User: A lone tryptophan sits in a loop of this site on the transcriptional regulatory protein resD from Actinomycetes. What does a nanobody need to bind there?

Target: MGTILVVDDEPDLRFLAKRILTRAGHQVIAAGNGADALEAVRQVRPDLVVTDMMMPVMNGVELIRRLRADPVTAGIPILAASSDWHLAVEADAALAKPYGRADLVEAAERLLREGSDRR

Starting nanobody: QVQLQESGGGLVQAGGSLRLSCAASGRVDILKIAGWFRQAPGKEREFVATVNLNSDRTVYADFVKGRFTLSRDNAKNMVYLQMNSLKPEDTAVYYCGASNTGIVSFRARGWDYWGQGTQVTVSS

Predicted complex (target, then binder):
Amino acid sequence: MGTILVVDDEPDLRFLAKRILTRAGHQVIAAGNGADALEAVRQVRPDLVVTDMMMPVMNGVELIRRLRADPVTAGIPILAASSDWHLAVEADAALAKPYGRADLVEAAERLLREGSDRR
Amino acid sequence: QVQLQESGGGLVQAGGSLRLSCAASGRVDILKIAGWFRQAPGKEREFVATVNLNSDRTVYADFVKGRFTLSRDNAKNMVYLQMNSLKPEDTAVYYCGASNTGIVSFRARGWDYWGQGTQVTVSS
């Protein structure tokens, strides 16, 4: 169980991911772009970030770079949910769009476990 | 359950080429992802390339910059890494890895099976 930040500029995909992960027992915060995601991280440090790569205002590549540059957030696991995996190599893992509900839950829970073990 | 064996490493001059091979045996039917990591002395094992065994989609680390090509032979359960334009910075032990999940991890600890590694040394 953990707090997951979902970042996706498509409202339907953002809602779907939030619904899936909430039903799996996680607390979910949502943001529509990288800039809003950074603000959300400042309010509540999530245990996992699930992010799209191609987003307006601040894309996923820039979001990951900003999170990694700050020592407070550099250790947060990042799952890239993208059709453009070549952009996602700075994340901890990638899940291809479109993805199944079970695949999203499995990926998120694996990264949450790995994140809790790193300290 | 699954054994991976690398071969093809060696000493090569800068600008040269090597082809690494990874042979999989055992329960290869469960594998969904294969790929390559490398480890230089004193450093952590780092991601090089991966392929999804169902879709053939490949991902390469940024430092590859088109110099390496991942390919495979399904009939022989072989995965290859063709390394061209080698640089001294490419000197490392290269590990073949595989996973029975469809999740591509860019960190070594997300992979289920590993080979023993093959040394690649690039002299200047």

Reply: Besides the loop carrying W85, the target offers a strand around A94, a helix around R110 and a charged tail. All structures here are computed, and every change in binding is a prediction rather than a measurement. Numbering runs sequentially along each chain, not by an antibody scheme.

User: The first round is I103M, in the binder's CDR3. What happens?

Reply: Computed binding goes up, and the replacement is kept. The starting nanobody cannot be placed reliably, whereas M103 nestles among target L79, A93, A107, R110 and L111. Flexible, unbranched methionine probably suits this largely nonpolar space between strands and helix.

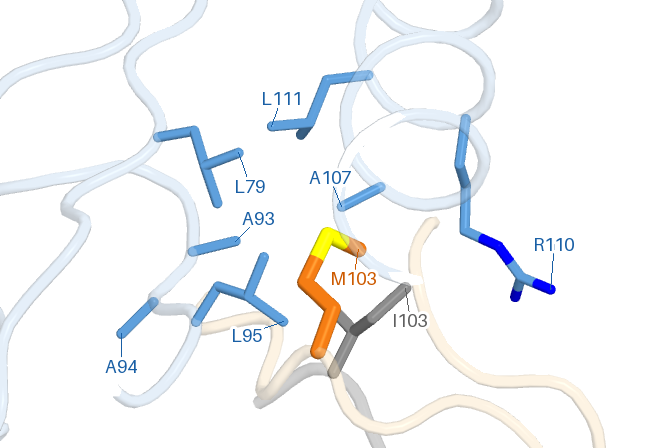
I103M, old side chain in gray and new in orange, with target residues including L79, A93, A107, R110 and L111 in blue. These views use one predicted model apiece and draw its polar contacts as dashes; the description keeps to bonds found in a majority of the models.

User: What about T101S in the same loop?

Reply: It raises computed binding and is carried forward. Threonine lies against target E106, while serine lies against R110. Losing a methyl group may let the loop settle differently along the helix.

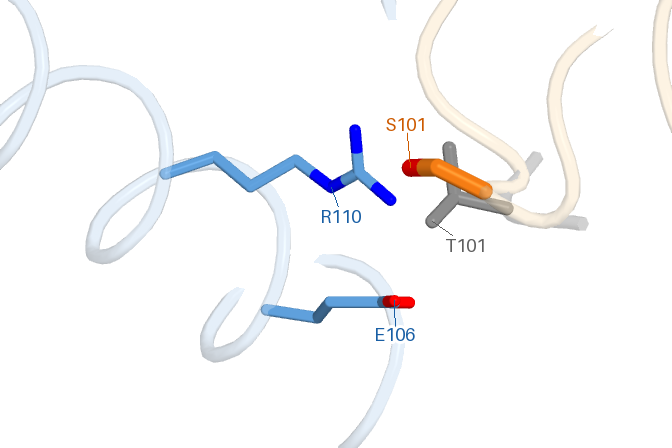
T101S beside target E106 and R110.

User: And S101N?

Reply: Computed binding goes down, so serine stays. Asparagine only grazes target E106 and R110, suggesting that its larger amide cannot reproduce serine's close fit against R110.

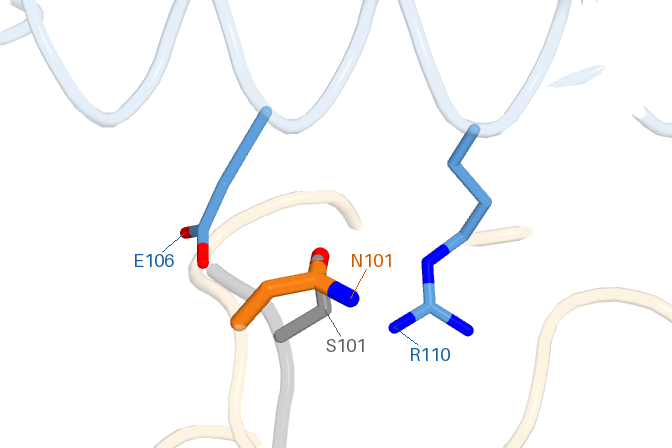
S101N with target E106 and R110.

User: How does G102A fare next door?

Reply: Computed binding rises, and alanine joins the best design so far. Glycine merely brushes target A94, L95 and E106, but alanine rests on target D103. The methyl group may both add contact and steady CDR3.

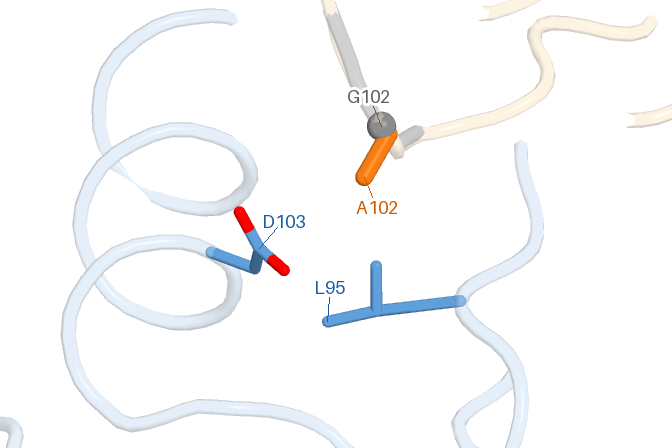
G102A near target L95 and D103.

User: What does R57F do in CDR2?

Reply: It leaves computed binding about level and is not kept. Arginine's faint contact with target A96 gives way to a ring against W85, so reaching the tryptophan is not enough in itself.

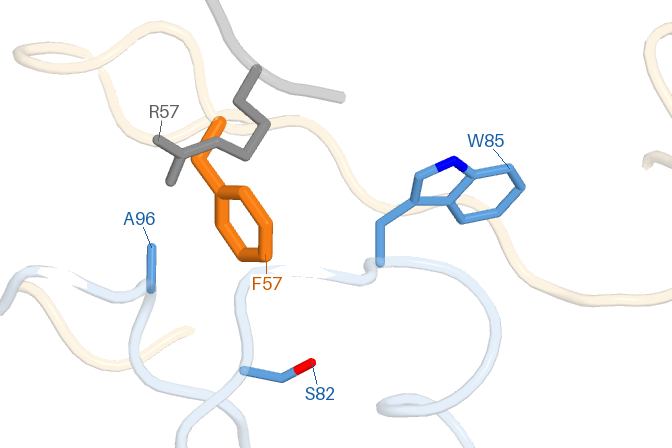
R57F with target S82, W85 and A96.

User: And R57Y?

Reply: Computed binding hardly moves, so arginine remains. Tyrosine also trades the light touch on target A96 for contact with W85, and its hydroxyl brings no evident benefit.

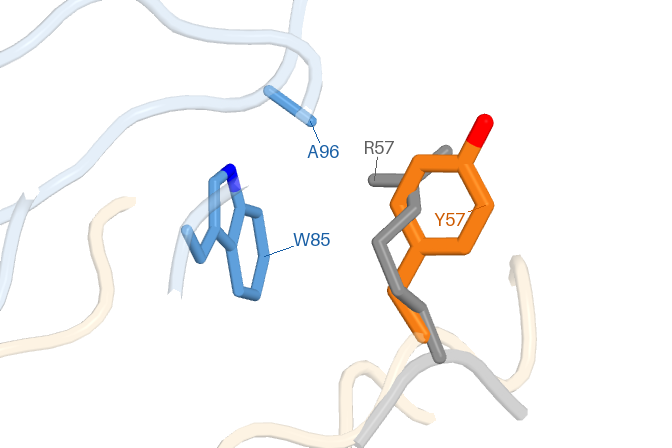
R57Y beside target W85 and A96.

User: Back in CDR3, what comes of F106Y?

Reply: Computed binding drops, and phenylalanine is retained. Tyrosine preserves the backbone hydrogen bond to target D92 and contact with D92, A93 and A94, but loses A88 and V89. In this version of the loop, the hydroxyl may displace the ring.

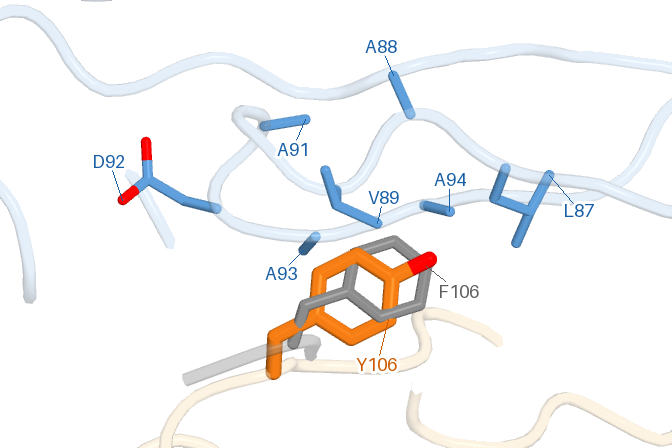
F106Y with target A88, V89, D92, A93 and A94.

User: What about F106N?

Reply: Computed binding falls sharply, and the replacement is discarded. Phenylalanine covers target A88, V89 and D92 through A94, whereas with asparagine the nanobody has no dependable placement. A small polar group probably cannot stand in for a ring on this alanine-rich patch.

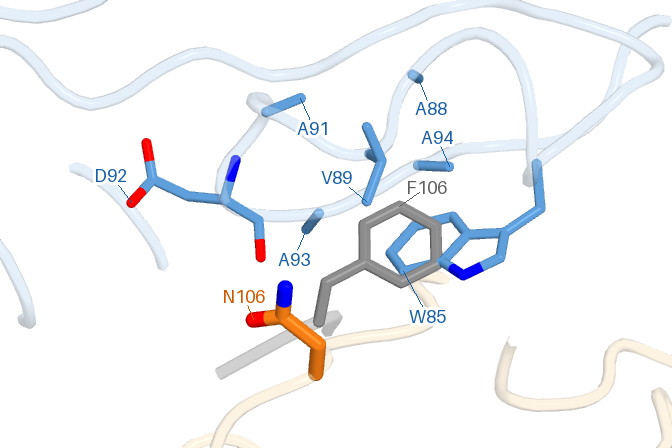
F106N with target A88, V89 and A91 through A94.

User: How does the binder take M103Y?

Reply: Computed binding goes down, leaving methionine in place. Tyrosine still meets target A93, A107 and R110 and adds L95, but loses L79 and L111. The rigid ring seems unable to reach where methionine does.

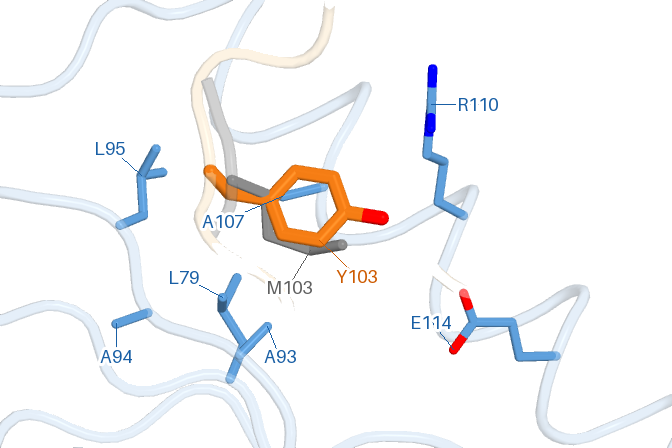
M103Y among target L79, A93, L95, A107 and R110.

User: And N52S, in CDR2?

Reply: This round lifts computed binding, so serine is adopted. Asparagine only skims target W85, while serine sits against it, perhaps because a shorter side chain allows a closer approach.

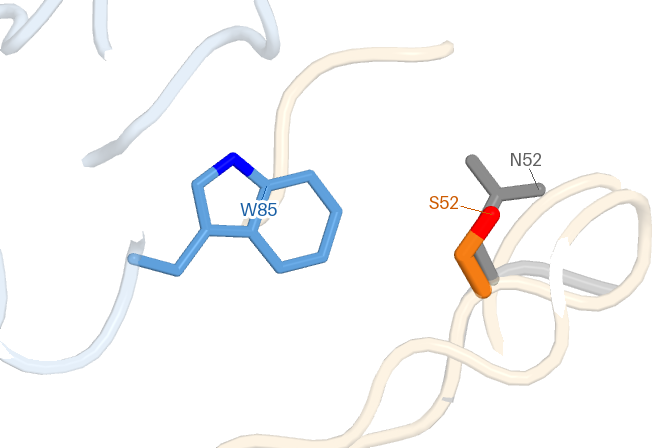
N52S next to target W85.

User: What happens with I33T in CDR1, R57F in CDR2 and V104L in CDR3 together?

Reply: Computed binding goes up, and all three are kept. Binder position 33 has no lasting contact either way. R57, by now touching target W85 and hydrogen-bonding to the S83 backbone, becomes a ring against S83, W85 and A96. Binder L104 retains valine's backbone bond to target A94 and leans on A94 instead of W85.

Elsewhere, binder F106 gains target A91, binder R107 bonds to the target's G115 backbone, and binder R109 meets target D117 while leaving the like charge of R118. Binder S52 loses target W85. No single replacement can take the credit, and R57F alone was neutral earlier.

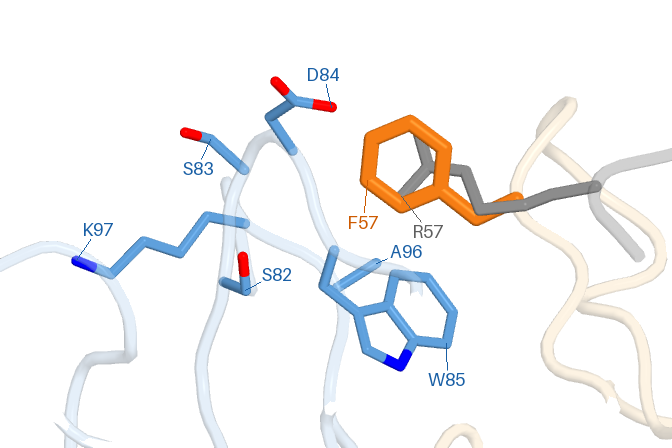
R57F with target residues including S83, W85 and A96.

User: What does D29S do in CDR1?

Reply: Computed binding is essentially unchanged, so aspartate stays. Neither residue holds contact with the target, although binder R109 now lies near the similarly charged target R119.

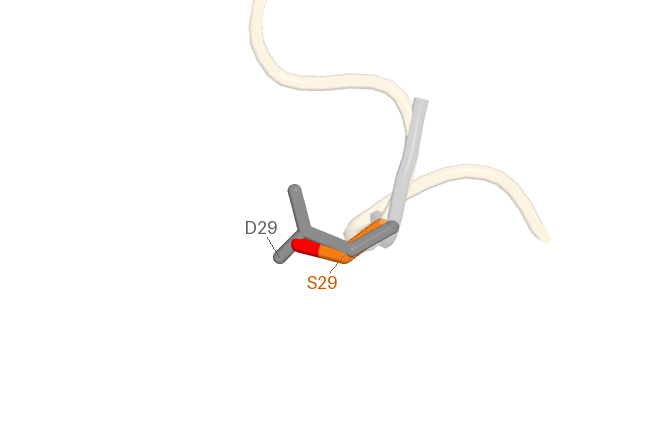
D29S, with no target residue close enough to draw.

User: And D56G in CDR2?

Reply: Computed binding holds steady, and glycine is passed over. Neither residue engages the target. Binder M103 loses touch with target L79, at no apparent cost.

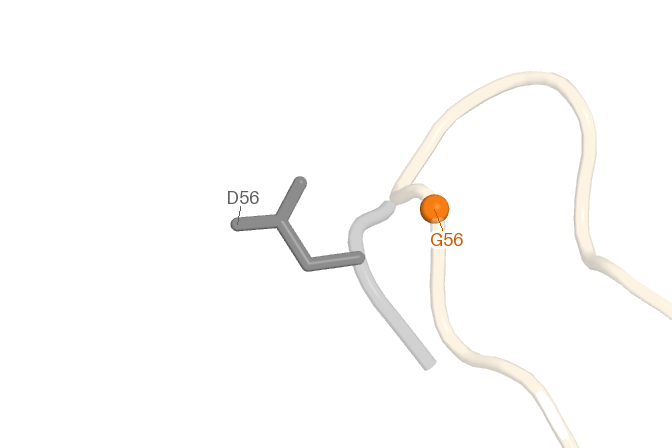
D56G, with no target residue near enough to show.

User: How about W111Y in the binder's CDR3?

Reply: There is little change in computed binding, so tryptophan remains. Neither ring has a persistent target contact. Binder M103 slips from target L79, and binder R109 loses a backbone bond to target R119, suggesting that both contacts are dispensable.

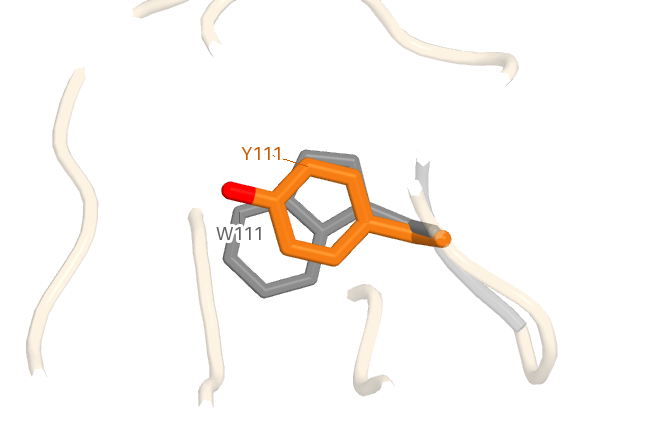
W111Y, with no target residue within drawing range.

User: What follows from reversing a CDR3 charge with R107D?

Reply: Computed binding declines, and arginine is retained. It forms salt bridges with target D92 and E114 and bonds to the G115 backbone, whereas aspartate pairs only with R118. Binder R109 also loses its links to target D117 and R119 and nears the positive R118. The acidic partners probably call for a positive charge here.

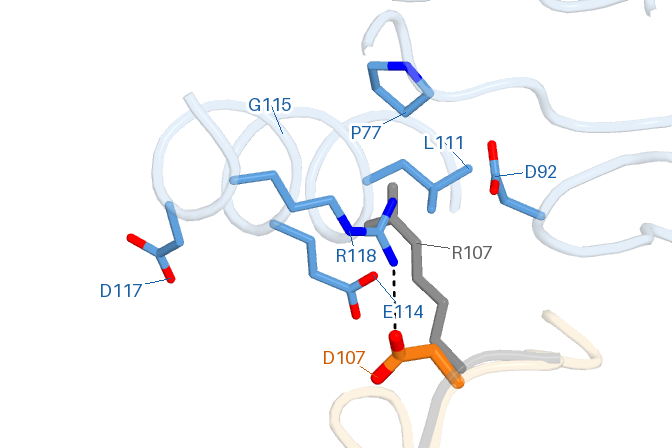
R107D among target D92, E114, G115, D117 and R118.

User: And N100K, earlier in that loop?

Reply: Computed binding comes out about the same, and lysine is not adopted. Asparagine's hydrogen bond to target R110 disappears with nothing steady in its place. The contacts do not explain why that costs so little.

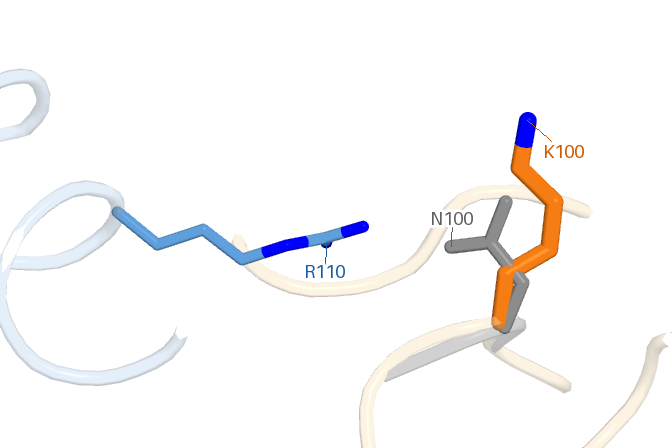
N100K with target R110.

User: What about pairing L104Q with F106Y in CDR3?

Reply: Together they raise computed binding, and both enter the best design so far. Like leucine, Q104 rests on target A94 and bonds to it backbone to backbone. Y106 keeps the backbone bond to target D92 and contact with A88, A91, D92 and A93, exchanging V89 for A94.

F106Y alone lowered computed binding earlier, when it lost target A88. Its altered surroundings may now accommodate it, but this round cannot separate the two replacements.

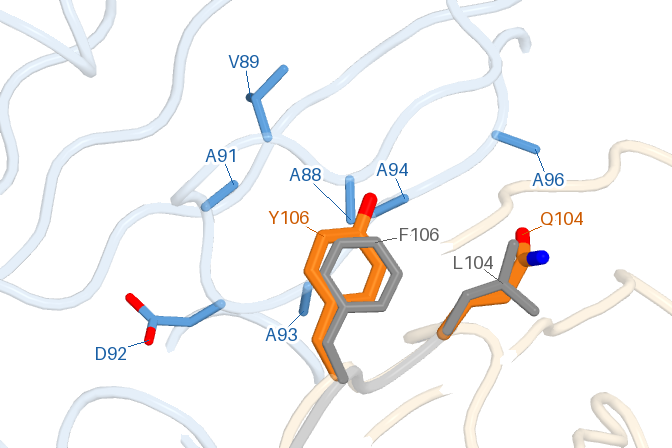
L104Q and F106Y with target A88, V89 and A91 through A94.

User: And Y106Q, R109Q and G110P together in CDR3?

Reply: Computed binding goes down steeply, and none is kept. Q106 hydrogen-bonds to the backbones of target A88, A91 and D92, but lacks the ring's packing against the alanines. Q109 only grazes target E114 and D117, losing arginine's salt bridge to D117 and bonds to E114 and R119. Binder P110 keeps glycine's backbone bond to target R110 and adds contact with E114, while binder R107 lets go of target G115 and R118. Lost packing, lost charge and proline's rigidity could each contribute.

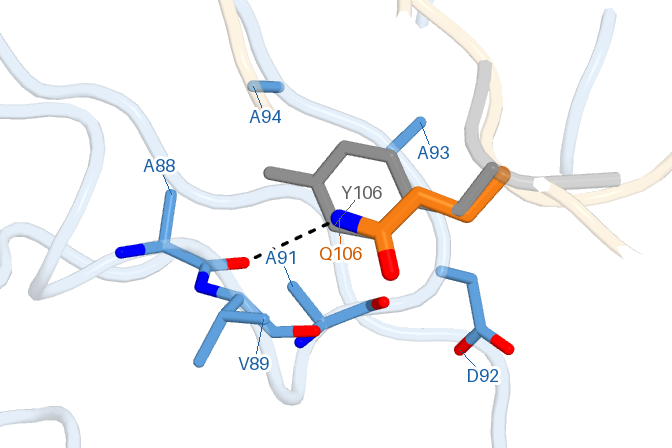
Y106Q with target A88, V89 and A91 through A94.

User: Which design is best overall?

Reply: The one from the L104Q and F106Y round. Relative to the start, it carries I33T, N52S, R57F, T101S, G102A, I103M, V104Q and F106Y. Its computed binding is far higher, and its interface is confidently modelled.

Final nanobody: QVQLQESGGGLVQAGGSLRLSCAASGRVDILKTAGWFRQAPGKEREFVATVSLNSDFTVYADFVKGRFTLSRDNAKNMVYLQMNSLKPEDTAVYYCGASNSAMQSYRARGWDYWGQGTQVTVSS

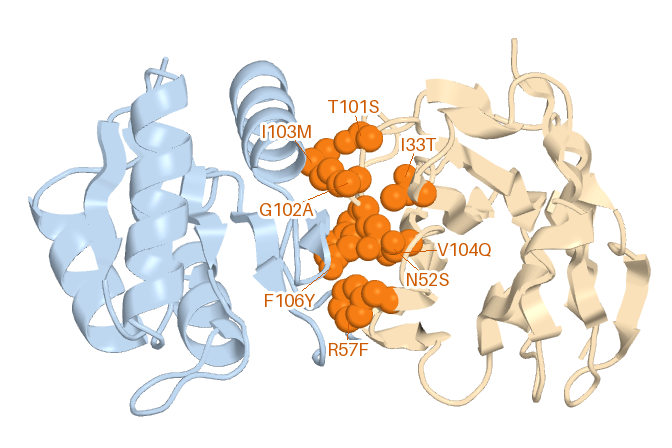
The whole final complex, target in pale blue and binder in pale orange, with side chains that differ from the start as orange spheres.

User: So what does this target want from a binder?

Reply: The predictions favor an interface carried mainly by CDR3. They prefer flexible, nonpolar methionine at binder position 103, between the target's strands and helix, with small serine at 101 and alanine at 102. Binder positions 104 and 106 pair their backbones with target A94 and D92. Position 104 accepts varied side chains, while 106 favors an aromatic ring, with tyrosine's suitability depending on context. Arginines at binder 107 and 109 complement target D92, E114 and D117, though only 107 is tested alone. In CDR2, serine is favored at 52, and F57 covers target W85 without a demonstrated benefit of its own.

The predictions argue against asparagine at binder 101, tyrosine at 103, a polar amide in place of the ring at 106, and a negative charge at 107. Single replacements away from the target, at 29, 56 and 111, offer no computed gain.